# Fitting a minibinder to an AbiEii/AbiGii family nucleotidyl transferase

This site poses a mixed chemical problem. Oily side chains on the target's helices and strands lie beside a loop rich in polar groups, and a binder must meet both. The target is a nucleotidyl transferase AbiEii/AbiGii toxin family protein from Ignavibacteria, possibly a single domain of it, and the binder is a helical miniprotein of 66 residues. Every structure and binding outcome here is computed rather than measured.

Target sequence: MEDLFSKFLELTKELKNQQVEYVLIGGMAINLHGFARNTEDIDLFVQPDELNIEKLRTALFNVFHDEQLEEITINELEKYSVIRYGSEFGFFIDLITRIGEKFNYEDLRWNEMKIDDCVIRVADVETLYKLKEKTYREIDAMDLRFLQMKMKNKND

Starting binder: NLKAEAAQLFSMQFYFKGLANQPEEKTEEEKEAIKKFDKLYKKYKKTGDEKVFEELKELFEKMENR

A model of the two together, with the target as the first chain:
């Protein structure tokens, strides 16, 4: 039985080793904050500069050893707001450089979460709420409700 | 099938590992669920028993519905 979670943790170790500027967002980030739901993808918001994307390609290659990763370039990420990489291990990684007209990497707040022996940059609950509020889809209503409750409890 | 089960376990691991990592004090239900998940996951990983996988799904659905 393949352990996808161990492979994901290997990726996070490599992202840290290469000093990639990224933030985990989306459904997996919401899961990590304690909301139970099935989710399909790993969503990484990445800083869109040439050096960071080079570091990102190195980190991804060191984990997946896939020549297709050379196609992840700053030009492609500027052209498409989201690029999906499908790993041979069975999960998808969405690489995101902008959401809407105003959300850039510098607008994201994050904290490091230590999961097992790995450190993961995870968007904080306020950032996750703002991202979903701006890109609202009907399926996001439960996520938004959870995030609102979590922010309220933290401010008590 | 095994691919679908692996994807579901992936989501479960994010949730339970994340829940255990939260700074807030867990409810008794949450503490119980974390312990039960750890036990069932180890058993499923060792045996591949579909009955154990169904218990994992039921546990996750319980947490989804609370």

Each trial edits the working design, meaning the best binder so far.

## Helices 1 and 3 across the site

Q: If you try Tyr15Arg/Phe60Met in the binder, what do you anticipate?

A: A large predicted decline. Tyr15 on binder helix 1 lies against target Gly34, Phe35 and Ala36, while Phe60 on helix 3 covers target Ala36 and Arg37. The variant cannot be placed reliably. Flexible chains may be poor substitutes for rings along this loop, but neither edit can be blamed alone.

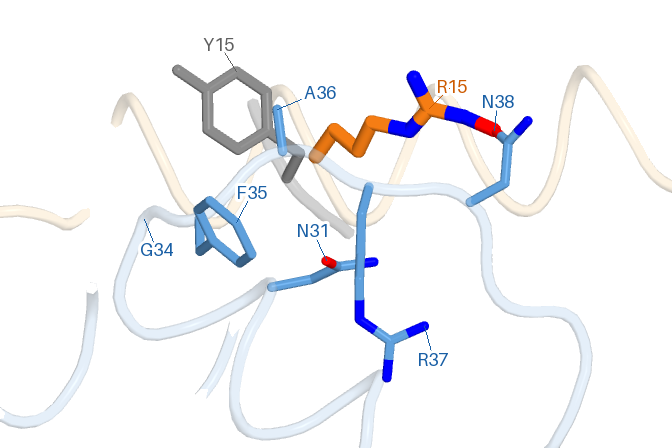
Tyr15Arg near target Gly34, Phe35 and Ala36, with the old side chain gray, the new one orange and target residues blue. Each close-up shows one of several predicted models, with close polar atoms joined by dashes; the description keeps to bonds found in a majority of the models.

Q: Is binding lost, kept or gained with Ser11Gln/Gln13Leu?

A: It is predicted to stay about the same, so the edits are dropped. On helix 1, position 11 trades a hydrogen bond to the target's Thr39 backbone for packing against Met28 and Asn38. Position 13 still touches target Phe5, while binder Phe14 loses target Asn31. The gains and losses may cancel.

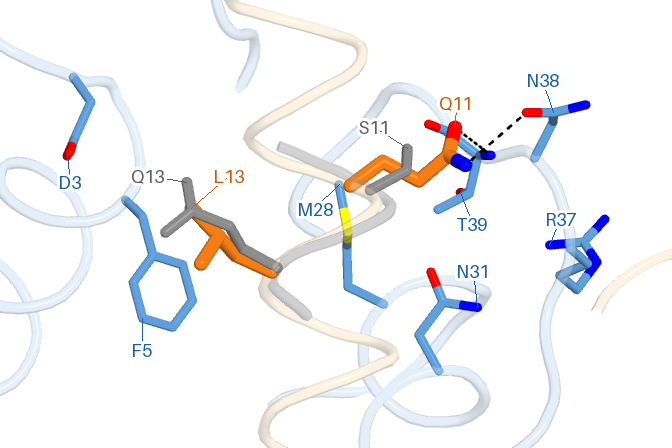
Ser11Gln/Gln13Leu with target Phe5, Met28, Asn38 and Thr39.

Q: What do you predict Gly18Leu does to complex formation?

A: Complex formation is predicted to be strongly disfavoured. Gly18 on binder helix 1 only grazes target Asn31, Leu32 and Ile115, and with leucine no dependable arrangement emerges. The helix probably approaches too closely here to admit a bulky side chain.

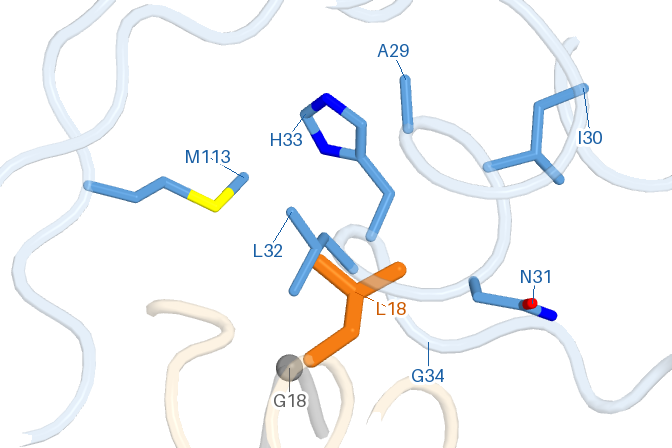
Gly18Leu laid onto the earlier design's pose, with target Asn31, Leu32 and Gly34.

Q: How would you characterise the effect of Gly18Met/Met63Glu?

A: Very unfavourable: predicted binding suffers greatly. Met63 on binder helix 3 only brushes target Ala36, and the variant finds no convincing fit. Crowding at position 18 would agree with the previous trial, although the new charge at 63 could also contribute.

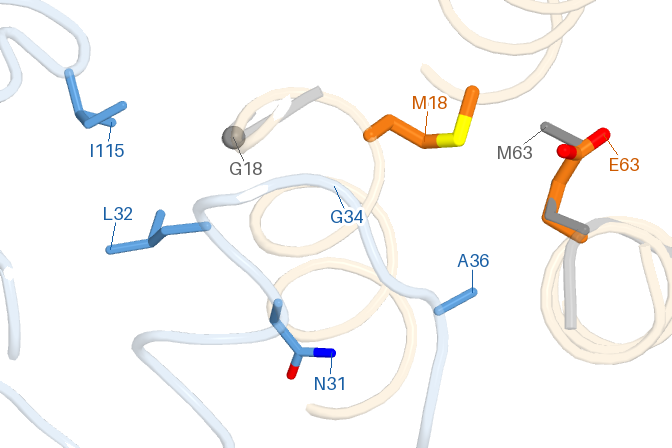
Gly18Met/Met63Glu laid onto the earlier design's pose, with target Asn31, Leu32, Ala36 and Ile115.

Q: How should Phe60Tyr rank against the working design?

A: About level in predicted binding, so phenylalanine stays. Tyrosine still covers target Ala36 and Arg37 and adds a hydrogen bond to the Arg37 backbone. That bond may only repay the cost of taking the hydroxyl out of water.

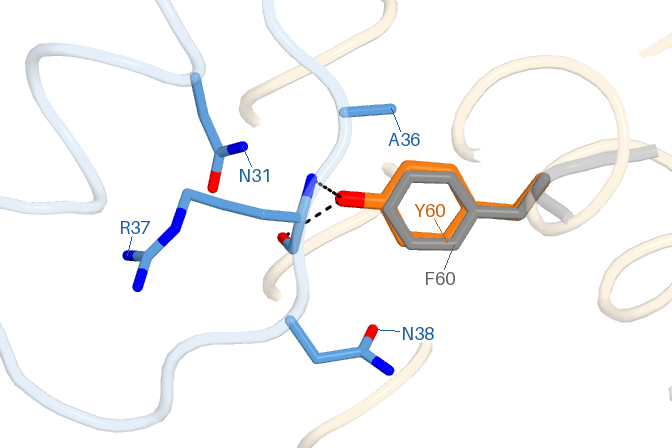
Phe60Tyr with target Ala36, Arg37 and Asn38.

Q: What would you anticipate from Phe10Lys/Gly18Ala?

A: A steep decline in predicted binding. Phe10 on binder helix 1 sits in an oily pocket formed by target Leu4, Phe5, Phe8, Met28, Ile42 and Phe91. The variant has no trustworthy placement. Burying a charge there is probably costly, but the added methyl at 18 may matter too.

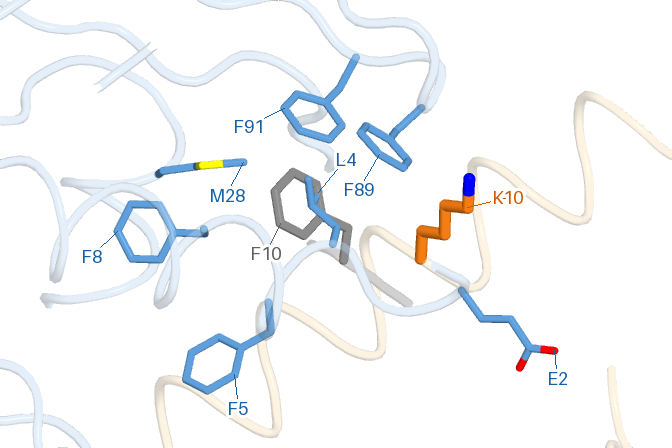
Phe10Lys with target Leu4, Phe5, Phe8, Met28 and Phe91.

Q: Is binding lost, kept or gained with Leu9Pro?

A: Predicted binding falls sharply. Binder Leu9 has no lasting contact with the target, yet the variant cannot be positioned with confidence. Proline lacks the backbone hydrogen that a helix relies on, so it plausibly distorts helix 1 right beside binder Phe10.

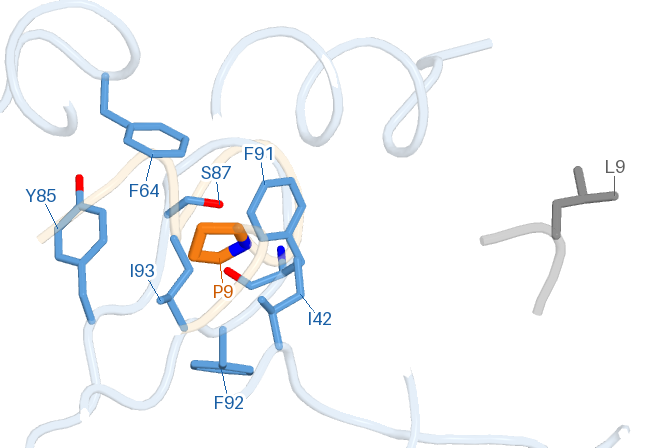
Leu9Pro laid onto the earlier design's pose, with target Ile42 and Phe91.

## Helix 3 and the target loop

Q: What do you predict for complex formation with Glu64Leu?

A: It is predicted to be essentially unaffected, and the edit is dropped. Either side chain rests against target Ala36 and Arg37, suggesting that the negative charge is dispensable. Elsewhere, binder Tyr15 gains target Asn31 while binder Phe60 loses target Arg37.

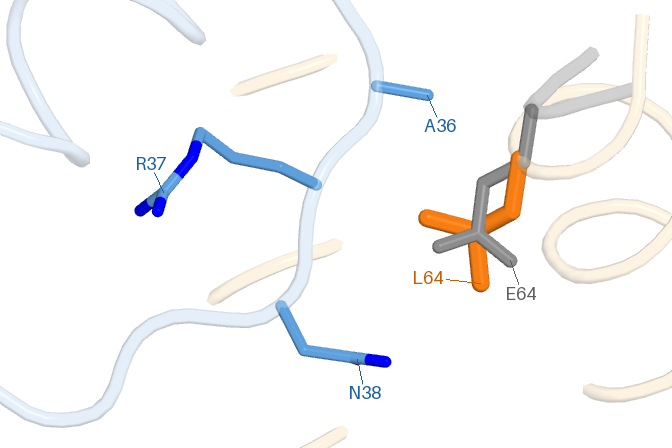
Glu64Leu with target Ala36, Arg37 and Asn38.

Q: How would you characterise Phe60Ser?

A: Unfavourable: modelled binding suffers. Serine fails to hold the ring's contacts with target Ala36 and Arg37, probably because it is too short. Binder Glu64 also loses target Arg37, and binder Phe14 loses target Asn31. The starting binder remains the working design.

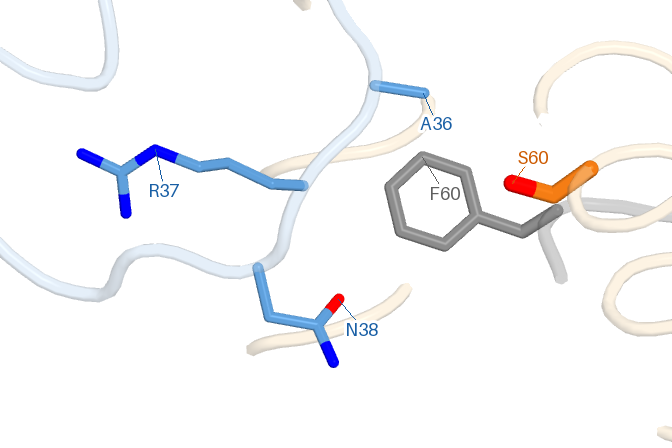
Phe60Ser with target Ala36, Arg37 and Asn38.

Q: Where should Leu2Arg/Glu64Gln rank against the working design?

A: Above it in predicted binding, and both edits are carried forward. Early in helix 1, Leu2 has no persistent target contact, whereas arginine just reaches target Met1. Binder Gln64 keeps target Ala36 but gives up Arg37. These contacts do not explain the gain, and neither edit is tested alone.

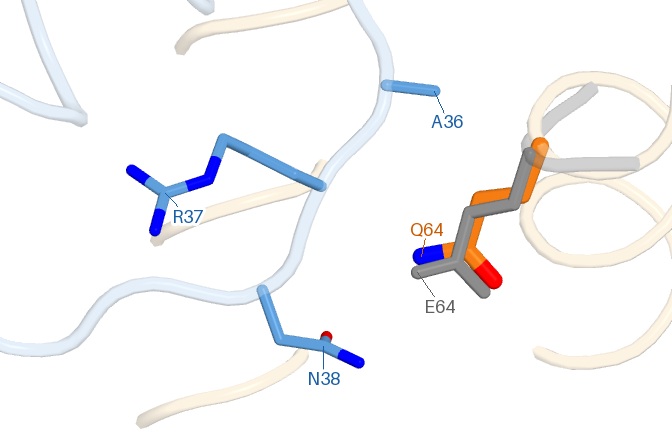
Glu64Gln with target Ala36, Arg37 and Asn38.

## Helix 1 and the oily pocket

Q: If you try Phe10Val, what do you anticipate?

A: A predicted decline. Valine keeps target Leu4 and Met28 but no longer reaches Phe5, Phe8, Ile42 or Phe91. It is suitably oily but apparently too small to fill the pocket.

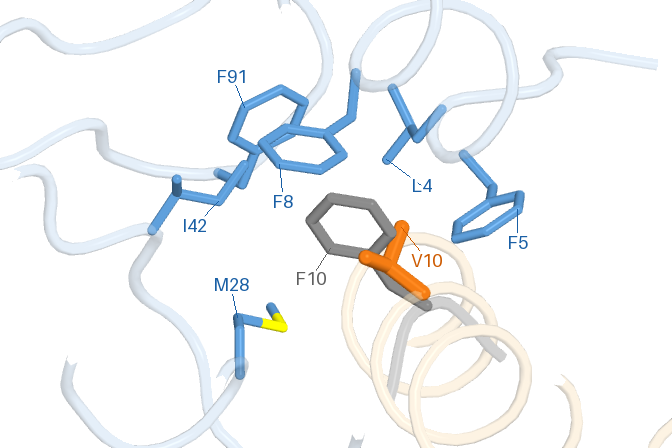
Phe10Val with target Leu4, Met28, Ile42 and Phe91.

Q: Is binding lost, kept or gained with Phe10Tyr?

A: Some binding is predicted to be lost. Tyrosine retains target Leu4, Phe5, Met28 and Phe91 but loses Phe8 and Ile42. Its hydroxyl gains no hydrogen bond to the target, and may sit poorly among these nonpolar neighbours.

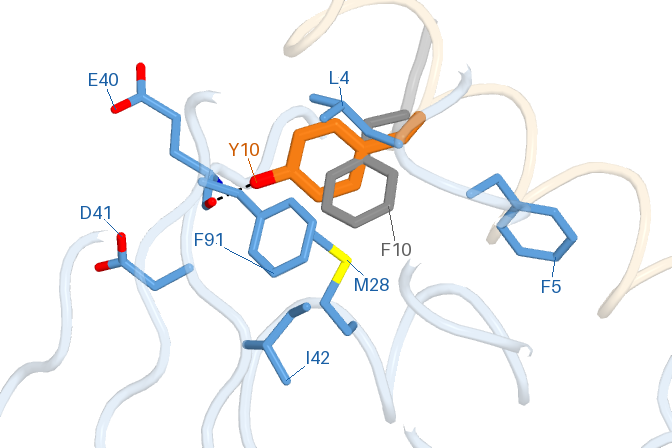
Phe10Tyr with target Leu4, Phe5, Met28, Ile42 and Phe91.

Q: What do you predict Phe14His does to complex formation?

A: It is predicted to be disfavoured, leaving the working design unchanged. One helical turn beyond position 10, histidine keeps target Phe5, Phe8, Met28, Asn31 and Leu32 but loses Ile42. A smaller, more polar ring probably earns less from burial, even among similar neighbours.

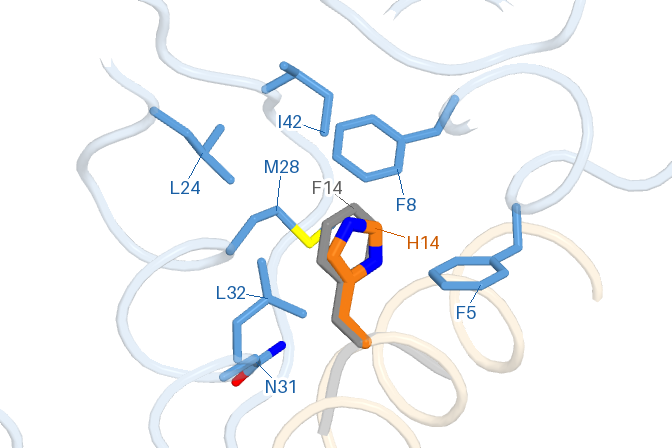
Phe14His with target Phe5, Phe8, Met28, Leu32 and Ile42.

## The end of helix 1 and the binder loop

Q: How would you characterise Gln22Lys?

A: Neutral: predicted binding is about the same, and the edit is dropped. In the binder loop, Gln22 touches target His33 and hydrogen-bonds to Lys150 and the Leu32 backbone. Lysine gives up all of this, and the salt bridge from binder Glu24 to target Lys150 also goes. These polar links seem to add little overall.

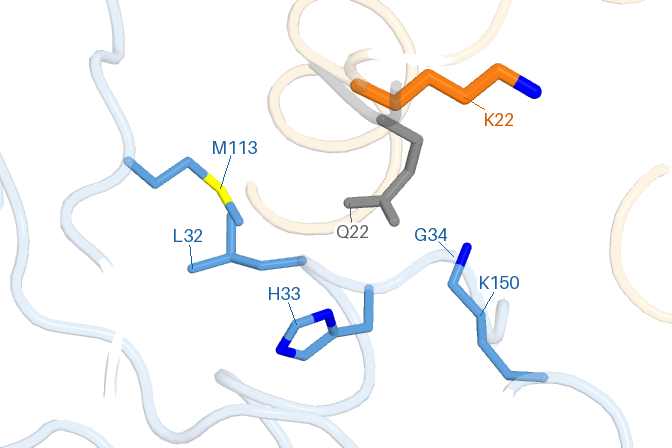
Gln22Lys with target Leu32, His33 and Lys150.

Q: How should Leu19Ile rank against the working design?

A: Level in the prediction, so leucine stays. This helix 1 position exchanges a glancing contact with target Leu32 for packing against Gly34. Binder Gln22 switches from leaning on target His33 to bonding with its backbone, and binder Glu24 loses its bridge to target Lys150. The rearrangement appears to balance out.

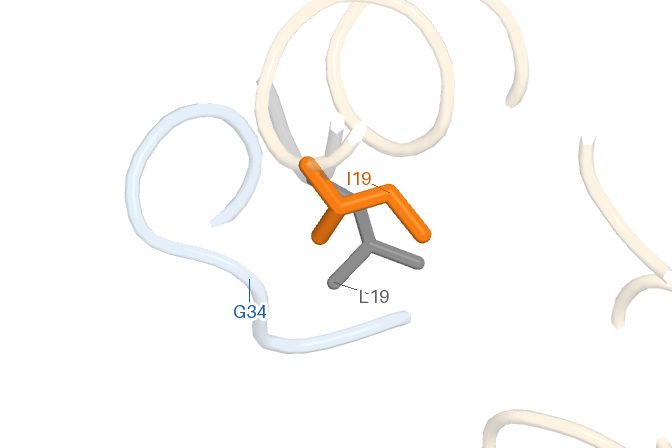
Leu19Ile with target Gly34.

Q: What would you anticipate from Lys17Leu?

A: A decline in predicted binding. On helix 1, Lys17 lies along target Phe5 and Ile115 and forms a salt bridge with Asp116. Leucine keeps the packing but cannot pair charges, and binder Asn21 loses target Ile115. Either loss could contribute.

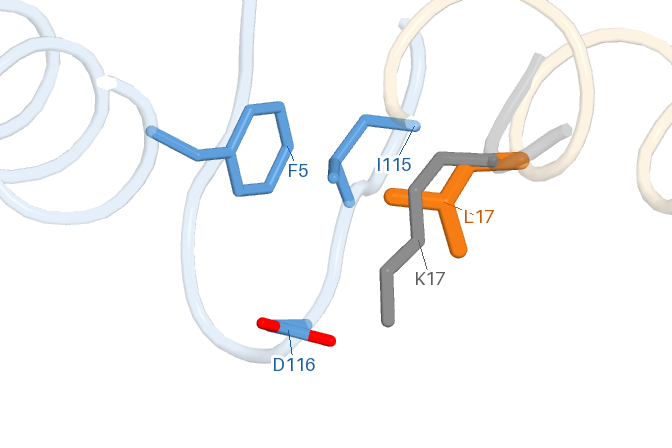
Lys17Leu with target Phe5, Ile115 and Asp116.

Q: Is binding lost, kept or gained with Gln22Leu?

A: It is predicted to improve, and the edit joins the working design. Leucine keeps the contact with target His33 while shedding the hydrogen bonds to Leu32 and Lys150. No new contact explains the gain, but an oily side chain may cover the histidine at less cost in lost hydration. Lysine, which leaves that contact, brings no such benefit.

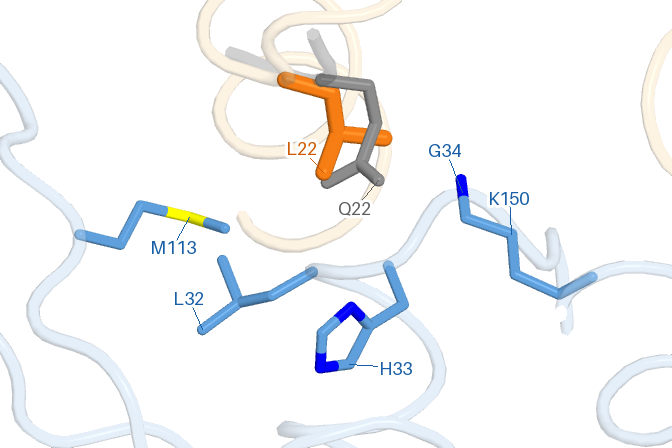
Gln22Leu with target Leu32, His33 and Lys150.

## The pocket and the neighbouring target loop

Q: What do you predict for complex formation with Phe10Leu?

A: It is predicted to be favoured, and the edit is kept. Leucine loses target Phe8 but holds Leu4, Phe5, Met28, Phe91 and, unlike valine or tyrosine, Ile42. Binder Tyr15 gains target Asn31 and binder Phe60 gains target Asn38, so the binder may settle more closely. Binder Lys17 loses its bridge to target Asp116, which suggests that this bridge is not essential.

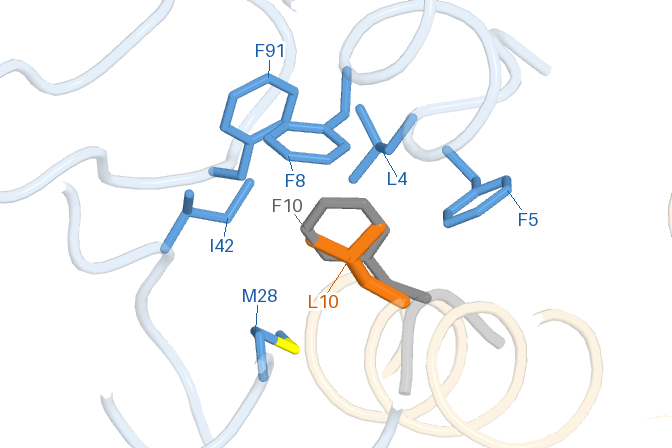
Phe10Leu with target Leu4, Phe5, Met28, Ile42 and Phe91.

Q: How would you characterise Phe60Leu?

A: Unfavourable: computed binding suffers, and phenylalanine stays. Leucine keeps target Ala36 but loses Arg37 and Asn38. Binder Gln13 also loses its hydrogen bond to target Asp3, and binder Phe14 loses target Ile42. Binder Ala6 now touches target Leu4, and binder Ser11 bonds to target Asn31 and the Arg37 backbone, but these apparently cannot replace a broad ring.

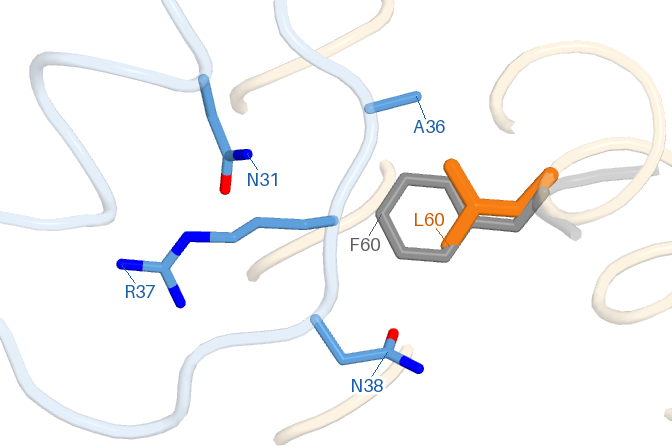
Phe60Leu with target Asn31, Ala36, Arg37 and Asn38.

## The whole interface

The best design carries Leu2Arg/Phe10Leu/Gln22Leu/Glu64Gln. It ranks far above the start in predicted binding, and its interface is modelled with confidence.

Final binder: NRKAEAAQLLSMQFYFKGLANLPEEKTEEEKEAIKKFDKLYKKYKKTGDEKVFEELKELFEKMQNR

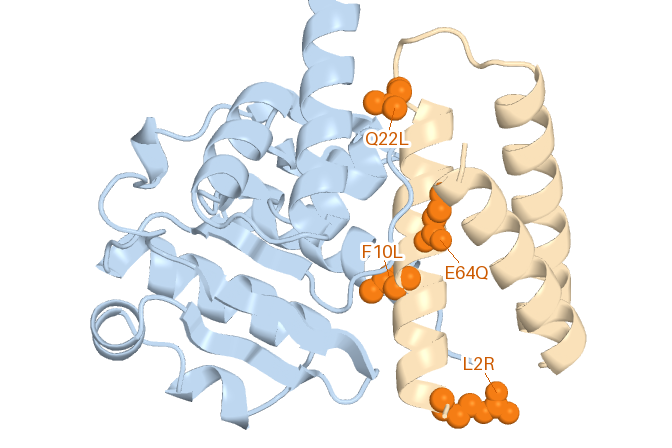
The whole final complex, with the target pale blue, the binder pale orange and side chains that differ from the start as orange spheres.

The predictions favour a nonpolar core on binder helix 1. Position 10 does best with leucine, which reaches target Ile42, while valine seems too small and tyrosine too polar. Position 14 prefers phenylalanine to histidine. Along the target loop from Gly34 to Asn38, they favour an aromatic ring at binder position 60, either phenylalanine or tyrosine, over serine or leucine. Binder Tyr15 also covers this loop, though its contribution is never isolated.

Around that core, the predictions favour lysine over leucine at binder position 17, leucine at 22 against target His33, and Arg2 with Gln64 as a pair. Binder helix 2 adds untested contacts, with Tyr41 and Lys45 meeting target Asp3 and Tyr44 meeting target Met1. Extra hydrogen bonds do not reliably improve predicted binding. The clearest things to avoid are bulk at binder Gly18 and proline within helix 1, and probably also a charge in the oily pocket.